# Side-chain changes in a minibinder against a viral S-adenosyl-L-methionine hydrolase

The site considered here, on the S-adenosyl-L-methionine hydrolase of Unyawovirus, poses a problem of mixed chemistry. Its helices present tryptophan, tyrosine and small aliphatic side chains, with glutamates and amides close by. A binder has to cover the nonpolar surface without leaving polar groups buried and unpaired. All structures and effects described here come from computation, and none has been determined by experiment.

Target sequence: MSHTKEPANIQYVLLSAFRASNTPLVNLTNHQALVESIEELGGCVIESTALTGCYLEEGQSWPSTEKTIRVRCDEPWQVANVVWLAWCYYEQECVLVYESQTHTASLQAPCEFTQIGTSQKAPKGYLNDSPAGAYTIDEHGEVWICR

Starting minibinder, 66 residues: NPAPRRLRRFEVRARNPNTGEEKVFQVPFMVPEDDEEGKLTPEQQRQLEEQARYRLSYLDRYERRR

Folding the sequences together gives this model.
């Protein structure tokens, strides 16, 4: 008797080449290089390079920001490629990965896997309240959080 | 001062320690841009093997999640 598995294993990877210790010019150069590296990996699809990753420390008025790329990976080995690329060659501590079916989100690096809830749209007016923590603004201006 | 680099793919064989099954991976690896033969130093070979073990571990974890 056959047992049916889920039909699609789509995972989305959100990542950046930015580092706080780098100048803006170096960050932008690294961003462009990361995009090219992902294209050379093959198989996975860059859906957008126009996201903004944001982190607002408690007590601060303005978030730190970074250019963020969303990559669609139809196969788990593609996610592994992107995680290794970010960690090993772009010195990123981790990347965000979420699954389309469950919206389950995790921070991943080669030796690290931390579940952080689900990826979801932020409530209307979220940014007006200056919320502490991490969020992402997508290419359409929508705000996304993990809870 | 970064030297120019490019991404190449290497075929790497890794064995699942739990099942004994071998898997072959095309492992992406950055090399100097002028590397034409793809011969690796011992340190680069070790890094490729680490990446293959990571990918095997990742696939095993992913498959165990139903």
């Amino acid at each position: 008797m056959s047992h049916t598995k889920e039909p699609a294993n789509i995972q989305y990877v959100l990542l950046s080449a930015f580092r706080a210790s780098n100048t803006p010019l170096v960050n932008l150069t690294n961003h462009q290089a990361l995009v090219e590296s992902i294209e050379e990996l093959g198989g996975c699809v860059i859906e957008s390079t126009a996201l903004t990753g944001c982190y607002l420390e408690e007590g601060q008025s303005w978030p730190s920001t970074e250019k963020t790329i969303r990559v669609r990976c139809d196969e788990p080995w593609q996610v592994a490629n992107v995680v290794w690329l970010a960690w090993c060659y772009y010195e990123q501590e981790c990347v965000l990965v979420y699954e389309s079916q469950t919206h389950t989100a995790s921070l991943q690096a080669p030796c690290e896997f931390t579940q952080i809830g689900t990826s979801q749209k932020a409530p209307k007016g979220y940014l007006n309240d200056s919320p502490a923590g991490a969020y992402t603004i997508d290419e359409h201006g929508e705000v996304w959080i993990c809870r | 001062n970064p030297a120019p680099r490019r991404l190449r793919r290497f075929e790497v064989r890794a064995r699942n320690p739990n099942t004994g099954e071998e898997k072959v991976f095309q492992v992406p690896f950055m090399v100097p841009e002028d590397d034409e033969e793809g011969k690796l130093t011992p340190e680069q070979q070790r890094q490729l093997e680490e990446q293959a073990r990571y990918r095997l571990s990742y696939l095993d974890r992913y498959e165990r999640r139903r």

The binder approaches the site with a helix and two strands. Each mutant is built on, and compared with, the best design so far, called the template. Mutations are always in the binder, and residues of the hydrolase are marked as the target's.

## 1. Leu7→Met/Pro28→Leu

Predicted binding is examined for Leu7→Met/Pro28→Leu, and the result is a large loss relative to the template. In the starting design, Leu7 on the first strand rests against target Glu40 and Leu41, while Pro28 on the second meets target Leu41 and Asn81. The mutant has no reliable pose, so its contacts cannot be read. Both replacements are longer and more flexible, which may spoil the fit around target Leu41, but their effects are not separated.

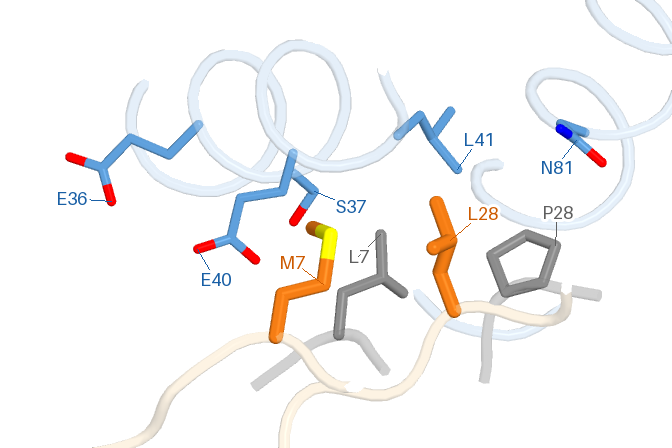
Leu7→Met/Pro28→Leu overlaid on the template's pose, with old side chains in gray, new ones in orange and target residues, including Glu40, Leu41 and Asn81, in blue. Dashes in these pictures mark polar contacts in a single prediction; the discussion ignores those that don't recur across predictions.

## 2. Gln47→Tyr/Gln51→Val/Leu59→Trp

The computed verdict on Gln47→Tyr/Gln51→Val/Leu59→Trp is that binding is much worsened. All three positions lie in the helix. In the template, Gln47 grazes target Trp84, Gln51 lies against it, and Leu59 contacts target Pro76. The mutant cannot be placed with confidence. Added aromatic bulk and a β-branched valine in the helix are both plausible causes.

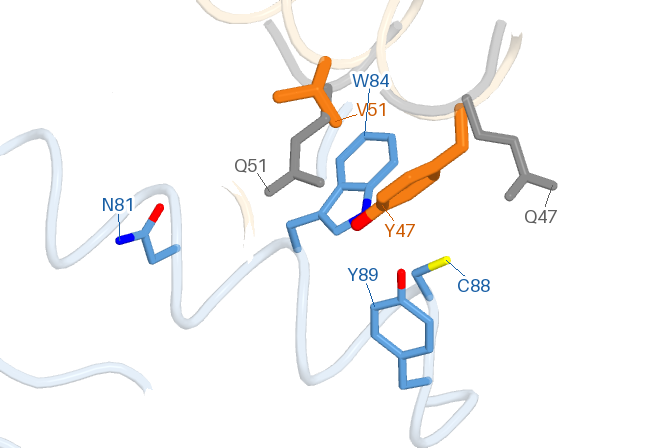
Gln47→Tyr and Gln51→Val overlaid on the template's pose, near target Asn81, Trp84, Cys88 and Tyr89.

## 3. Asn18→Arg/Tyr54→Phe

If we introduce Asn18→Arg/Tyr54→Phe, we see much tighter predicted binding, and this mutant becomes the template. Loop residue 18 makes no lasting target contact in either form. Phe54, in the helix, occupies the same patch as the tyrosine, formed by target Ala80, Val83, Trp84 and Pro110. Removing a hydroxyl from such nonpolar surroundings may spare a desolvation cost, although neither mutation is tested alone.

The neighboring helix residues also adjust. Gln51 gains a hydrogen bond to target Trp84, Arg55 gives up its bond to target Asn81 and settles against target Trp77, and Tyr58 switches its hydrogen bond from target Gln11 to Gln108.

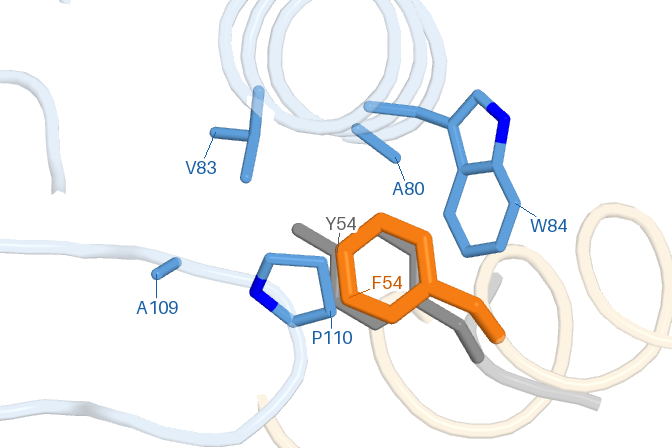
Tyr54→Phe among target Ala80, Val83, Trp84 and Pro110.

## 4. Glu36→Lys

For Glu36→Lys, the predicted result is parity with the template, which is retained. Neither side chain at this binder loop position holds a steady contact with the target, which probably explains why even a charge reversal makes little difference.

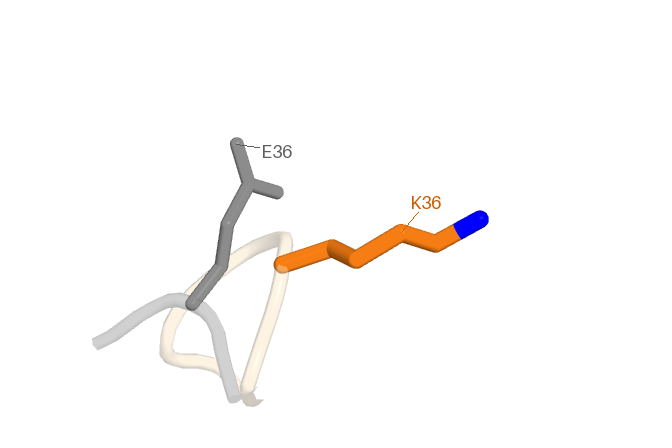
Glu36→Lys, with no target residue close enough to be drawn.

## 5. Met30→Leu/Gln51→Tyr/Phe54→Pro

The verdict on Met30→Leu/Gln51→Tyr/Phe54→Pro is a large drop in predicted binding, with no dependable pose. In the template, Met30 on the second strand meets target Tyr89 through both packing and a backbone hydrogen bond, and Gln51 and Phe54 both engage target Trp84. Proline at 54 removes the aromatic ring and a backbone NH needed within the helix. It is a likely contributor, but the other mutations may share the cost.

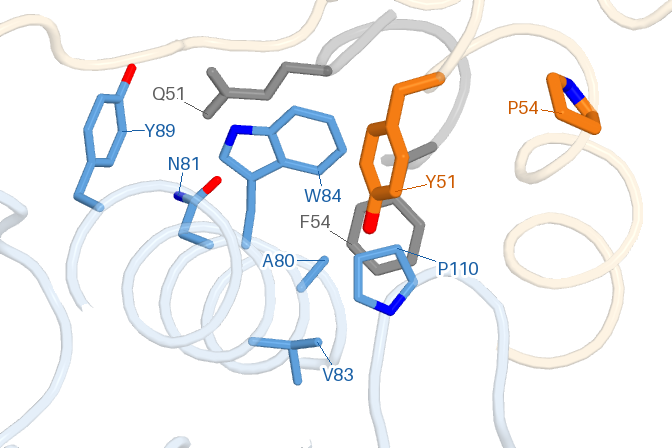
Gln51→Tyr and Phe54→Pro overlaid on the template's pose, near target Ala80, Val83, Trp84 and Pro110.

## 6. Phe54→Leu/Arg55→His/Tyr62→Phe

With Phe54→Leu/Arg55→His/Tyr62→Phe, we see far looser modelled binding, and the position of the binder becomes uncertain. The mutations shrink the side chain on the target's Val83 patch, shorten the one against target Trp77, and remove the hydroxyl of Tyr62. That tyrosine hydrogen-bonds to target Asn9 and lies against target Gln11 and Pro76. Unlike the former Tyr54, it has a polar partner to lose, although this mutant cannot show how much that matters.

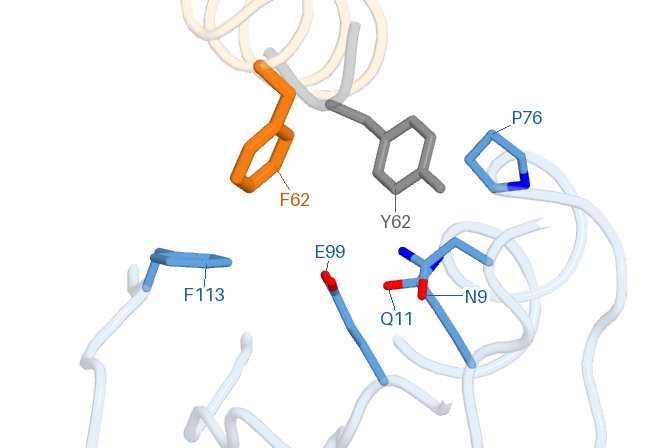
Tyr62→Phe overlaid on the template's pose, near target Asn9, Gln11 and Pro76.

## 7. Met30→Pro

Examining Met30→Pro, we find a large loss of predicted binding relative to the template. No trustworthy pose is obtained. Proline lacks the reach that lets methionine lie against target Tyr89, and its ring restricts the backbone where the template hydrogen-bonds to that residue. Lost packing, a distorted strand or both could account for the result.

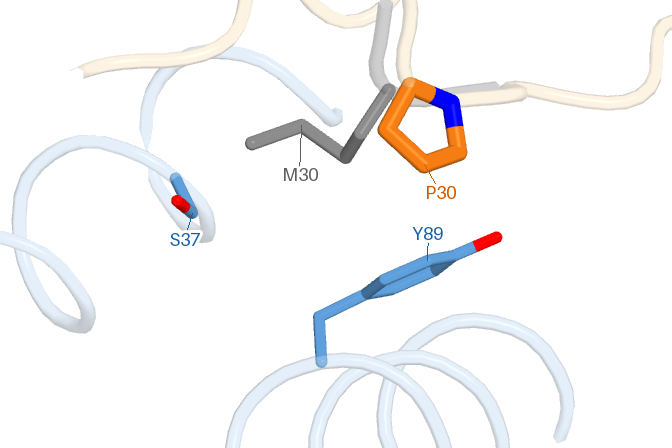
Met30→Pro near target Ser37 and Tyr89.

## 8. Phe29→Leu

The computed binding verdict for Phe29→Leu is that it is worsened. This second-strand residue only brushes target Tyr89 in either form, and the changes appear elsewhere. Gln51 loses its hydrogen bond to target Trp84, Tyr58 no longer packs against target Gln108, and Arg55 returns from target Trp77 to Asn81. New hydrogen bonds, from the Leu7 backbone to target Glu40 and from Gln47 to target Tyr89, do not compensate. Phe29 may therefore act indirectly, by helping to position the binder's helix against its strands.

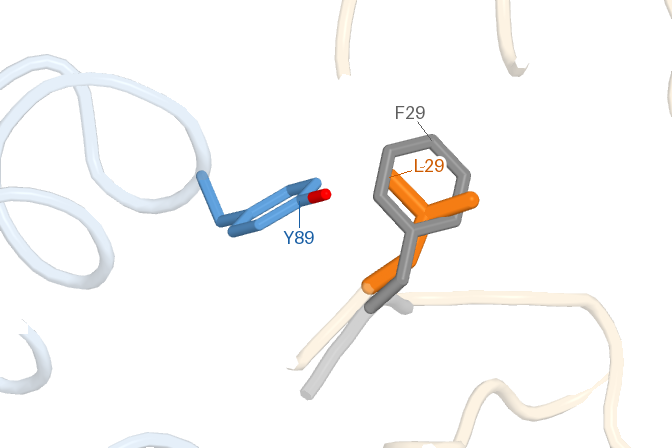
Phe29→Leu beside target Tyr89.

## 9. Arg9→His/Phe29→Tyr/Glu50→Ile

Introducing Arg9→His/Phe29→Tyr/Glu50→Ile gives looser predicted binding. Arg9, on the first strand, hydrogen-bonds to the backbone of target Glu40 and Leu41. The shorter histidine packs against that leucine and keeps the bond to it, but loses the bond to the glutamate. Tyr29 remains marginal to target Tyr89, and Ile50 in the helix contacts target Trp84 as Glu50 does. Arg55 again trades target Trp77 for Asn81. The reduced backbone bonding is one possible cause, but a shift arising from position 29, as in mutant 8, is another.

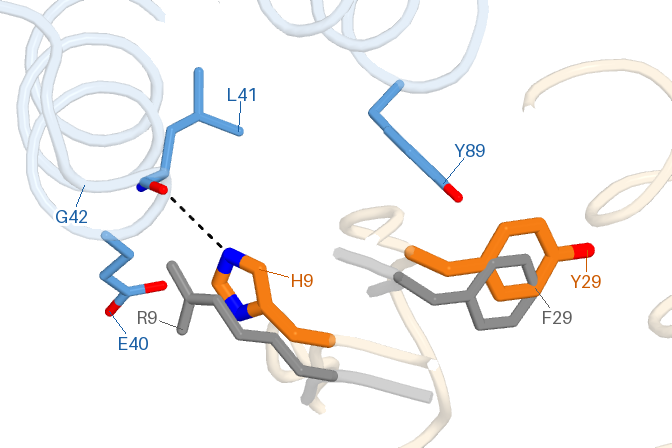
Arg9→His and Phe29→Tyr, with target Glu40, Leu41, Gly42 and Tyr89.

## 10. Arg55→Leu

For Arg55→Leu, the result is a gain in predicted binding, and the mutation is carried into the template. Both side chains extend from the helix to pack against target Trp77, so the partner is unchanged. Leucine probably offers the indole a compact nonpolar surface without the cost of ordering a long, charged side chain. It also favors helical structure.

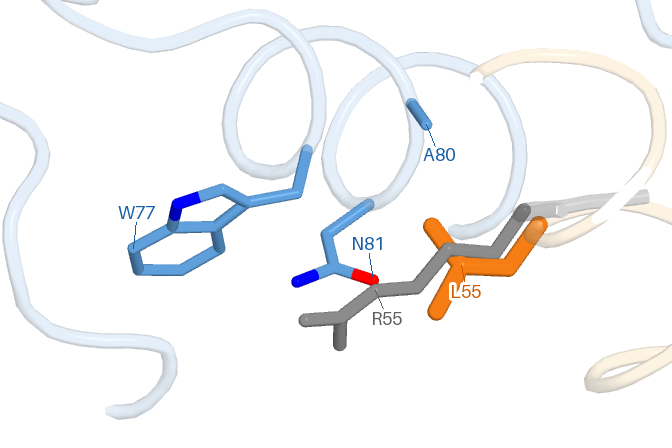
Arg55→Leu beside target Trp77, Ala80 and Asn81.

## 11. Arg9→Ala/Leu55→Pro/Arg61→Ala

The verdict on Arg9→Ala/Leu55→Pro/Arg61→Ala is much worsened binding in the model. Ala9 cannot make the arginine's hydrogen bonds and only skims target Glu40 and Leu41. Pro55 keeps faint contact with target Trp77 and Ala80, and may distort the helix. Ala61 loses the arginine's slight contact with target Pro110.

The strands rearrange as well. Arg5 leaves target Tyr89, Leu7 moves from target Glu40 to Ser37 and Tyr89, and Phe25 reaches target Trp77. With both strand and helix contacts weakened, the loss cannot be assigned to one mutation.

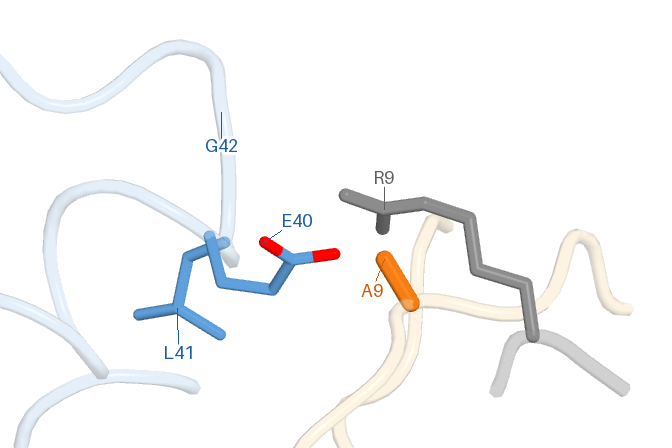
Arg9→Ala near target Glu40, Leu41 and Gly42.

## 12. Leu59→Tyr

If we introduce Leu59→Tyr, we see far looser predicted binding. Leucine at this helix position spans target Pro76 and Trp77, whereas tyrosine touches only the proline. Farther along the helix, Arg65 loses its packing against target Phe113. The rigid ring apparently fits this spot less well than a branched aliphatic group, which is also consistent with the Trp59 of mutant 2.

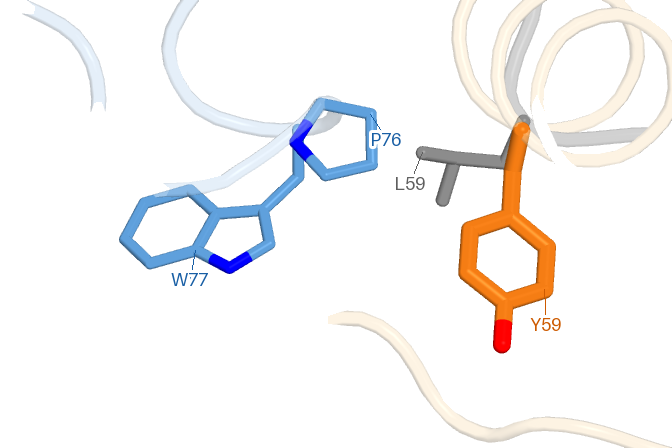
Leu59→Tyr beside target Pro76 and Trp77.

## 13. Pro2→Leu/Ala14→Val/Val27→Ile

Computed binding for Pro2→Leu/Ala14→Val/Val27→Ile shows a gain over the template, and all three mutations are carried forward. Pro2, in the N-terminal loop, grazes target Asn30, but none of the new side chains contacts the target steadily. The contacts therefore do not explain the gain. Valine and isoleucine suit strands and may support the binder's own fold at positions 14 and 27, though this is conjecture.

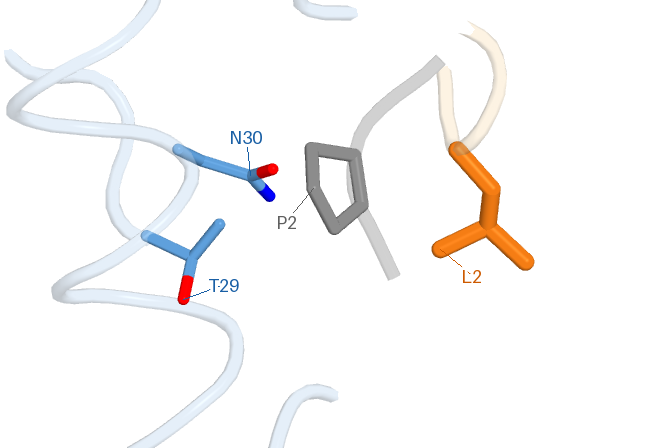
Pro2→Leu near target Thr29 and Asn30.

## 14. Leu7→Tyr/Tyr58→Leu/Leu59→Gly

For Leu7→Tyr/Tyr58→Leu/Leu59→Gly, the verdict is a large decline in predicted binding, with no credible pose. In the template, Tyr58 covers target Pro76, Val79, Ala80 and Gln108 and hydrogen-bonds to the glutamine, a dual role that leucine cannot fill. Glycine removes the side chain resting on target Pro76 and Trp77 and tends to destabilize helices. Tyr7 adds bulk where leucine fits against target Glu40 and Leu41. Any of these could contribute.

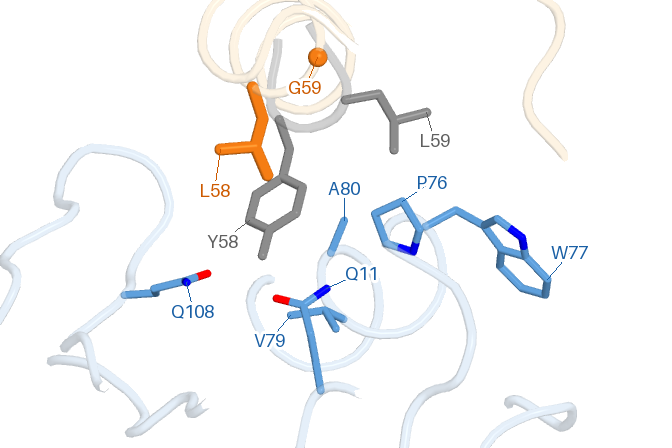
Tyr58→Leu and Leu59→Gly overlaid on the template's pose, near target Pro76, Trp77, Val79, Ala80 and Gln108.

## 15. Asn1→Thr

With Asn1→Thr, predicted binding holds steady, and the template is kept. The binder's first residue exchanges a glancing contact with target Glu91 for an equally slight one with target Val26. This suggests a mobile terminus that contributes little.

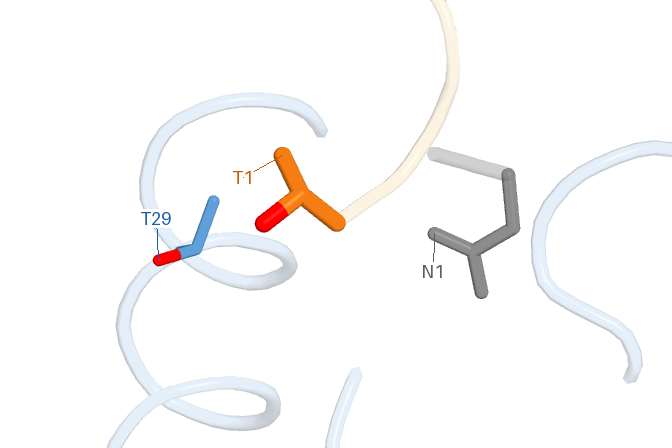
Asn1→Thr near target Thr29, with the old binder overlaid on the new pose.

## 16. Arg5→Tyr/Leu55→Phe/Arg61→Ile

The result for Arg5→Tyr/Leu55→Phe/Arg61→Ile is a large loss of expected binding, and the complex cannot be modelled with confidence. In the template, Arg5 on the first strand lies against target Tyr89, Leu55 meets target Trp77, and Arg61 is at the margin of target Pro110. Phenylalanine may be too bulky or rigid at 55, but the simultaneous removal of two arginines leaves the cause open.

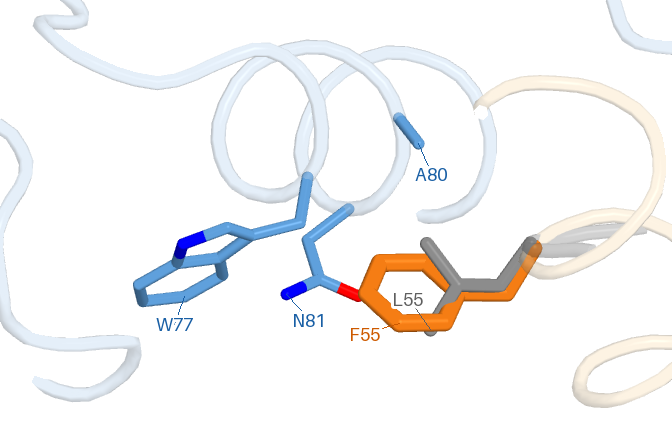
Leu55→Phe near target Trp77, Ala80 and Asn81.

## 17. Phe54→Leu

The modelled verdict on Phe54→Leu alone is much worsened binding. Leucine keeps contact with target Trp84 and Pro110 and adds target Cys111, but no longer reaches target Ala80 or Val83. Arg5 also leaves target Tyr89, while Met30 regains a backbone hydrogen bond to it that the current template lacks. Nonpolar character is apparently insufficient at 54, where a broad ring is needed to span the patch. This mutation may also account for much of the loss in mutant 6.

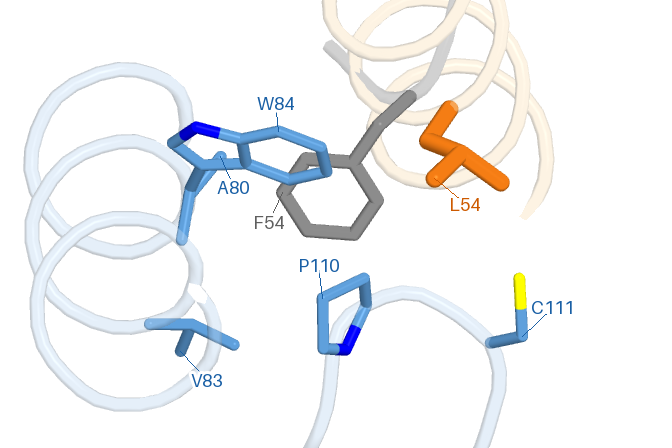
Phe54→Leu among target Ala80, Val83, Trp84, Pro110 and Cys111.

## 18. Gln51→Phe

Introducing Gln51→Phe gives far looser computed binding. Phenylalanine packs against target Asn81 and Trp84, and the Met30 backbone bond to target Tyr89 reappears, but the glutamine's hydrogen bond to target Trp84 is lost. This helix position seems to suit a slender polar side chain better than extra nonpolar surface. The mutants containing Val51 or Tyr51 agree with this reading, although both carry other mutations.

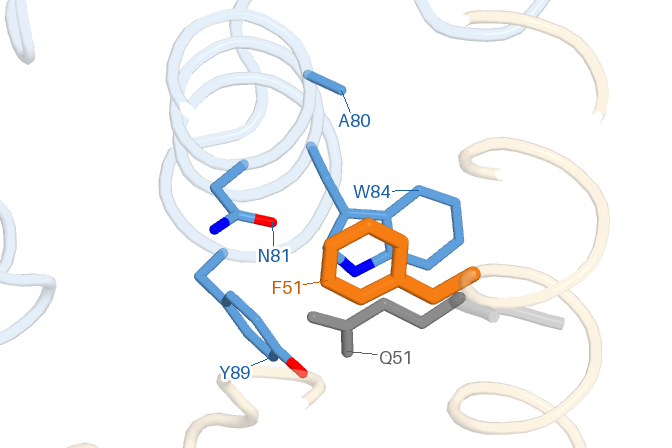
Gln51→Phe near target Ala80, Asn81, Trp84 and Tyr89.

## The final design and the preferences of the site

The best design is mutant 13, which carries Pro2→Leu/Ala14→Val/Asn18→Arg/Val27→Ile/Tyr54→Phe/Arg55→Leu. Its interface is modelled with confidence, and its predicted binding is far better than that of the starting design.

Final sequence: NLAPRRLRRFEVRVRNPRTGEEKVFQIPFMVPEDDEEGKLTPEQQRQLEEQARFLLSYLDRYERRR

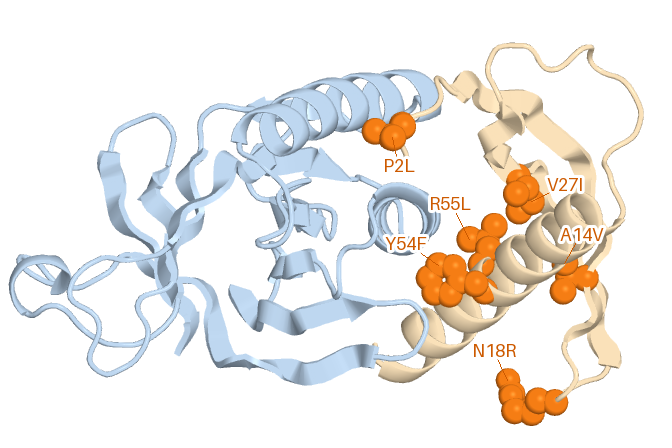
The whole final complex, with the target in pale blue, the binder in pale orange and side chains that differ from the start as orange spheres.

The predictions favor a binder helix closely fitted to the target surface from Pro76 to Trp84. Single mutations support an aromatic ring at 54, leucine at 55 against target Trp77, leucine at 59 across target Pro76 and Trp77, and glutamine at 51 to hydrogen-bond with target Trp84. The evidence for phenylalanine over tyrosine at 54 comes from a double mutant. Tyr58, which combines packing with a hydrogen bond to target Gln108, also appears worth keeping, though it is never changed alone.

On the strands, the favored design retains Leu7 and Pro28 against target Leu41, Arg9 bonded to the backbone of target Glu40 and Leu41, and Arg5 and Met30 against target Tyr89. Phe29 is preferred despite its slight contact, whereas positions 1 and 36 tolerate the changes tried. The predictions argue against proline at 30 or within the helix, aromatic side chains at 51 or 59, and a smaller side chain at 54.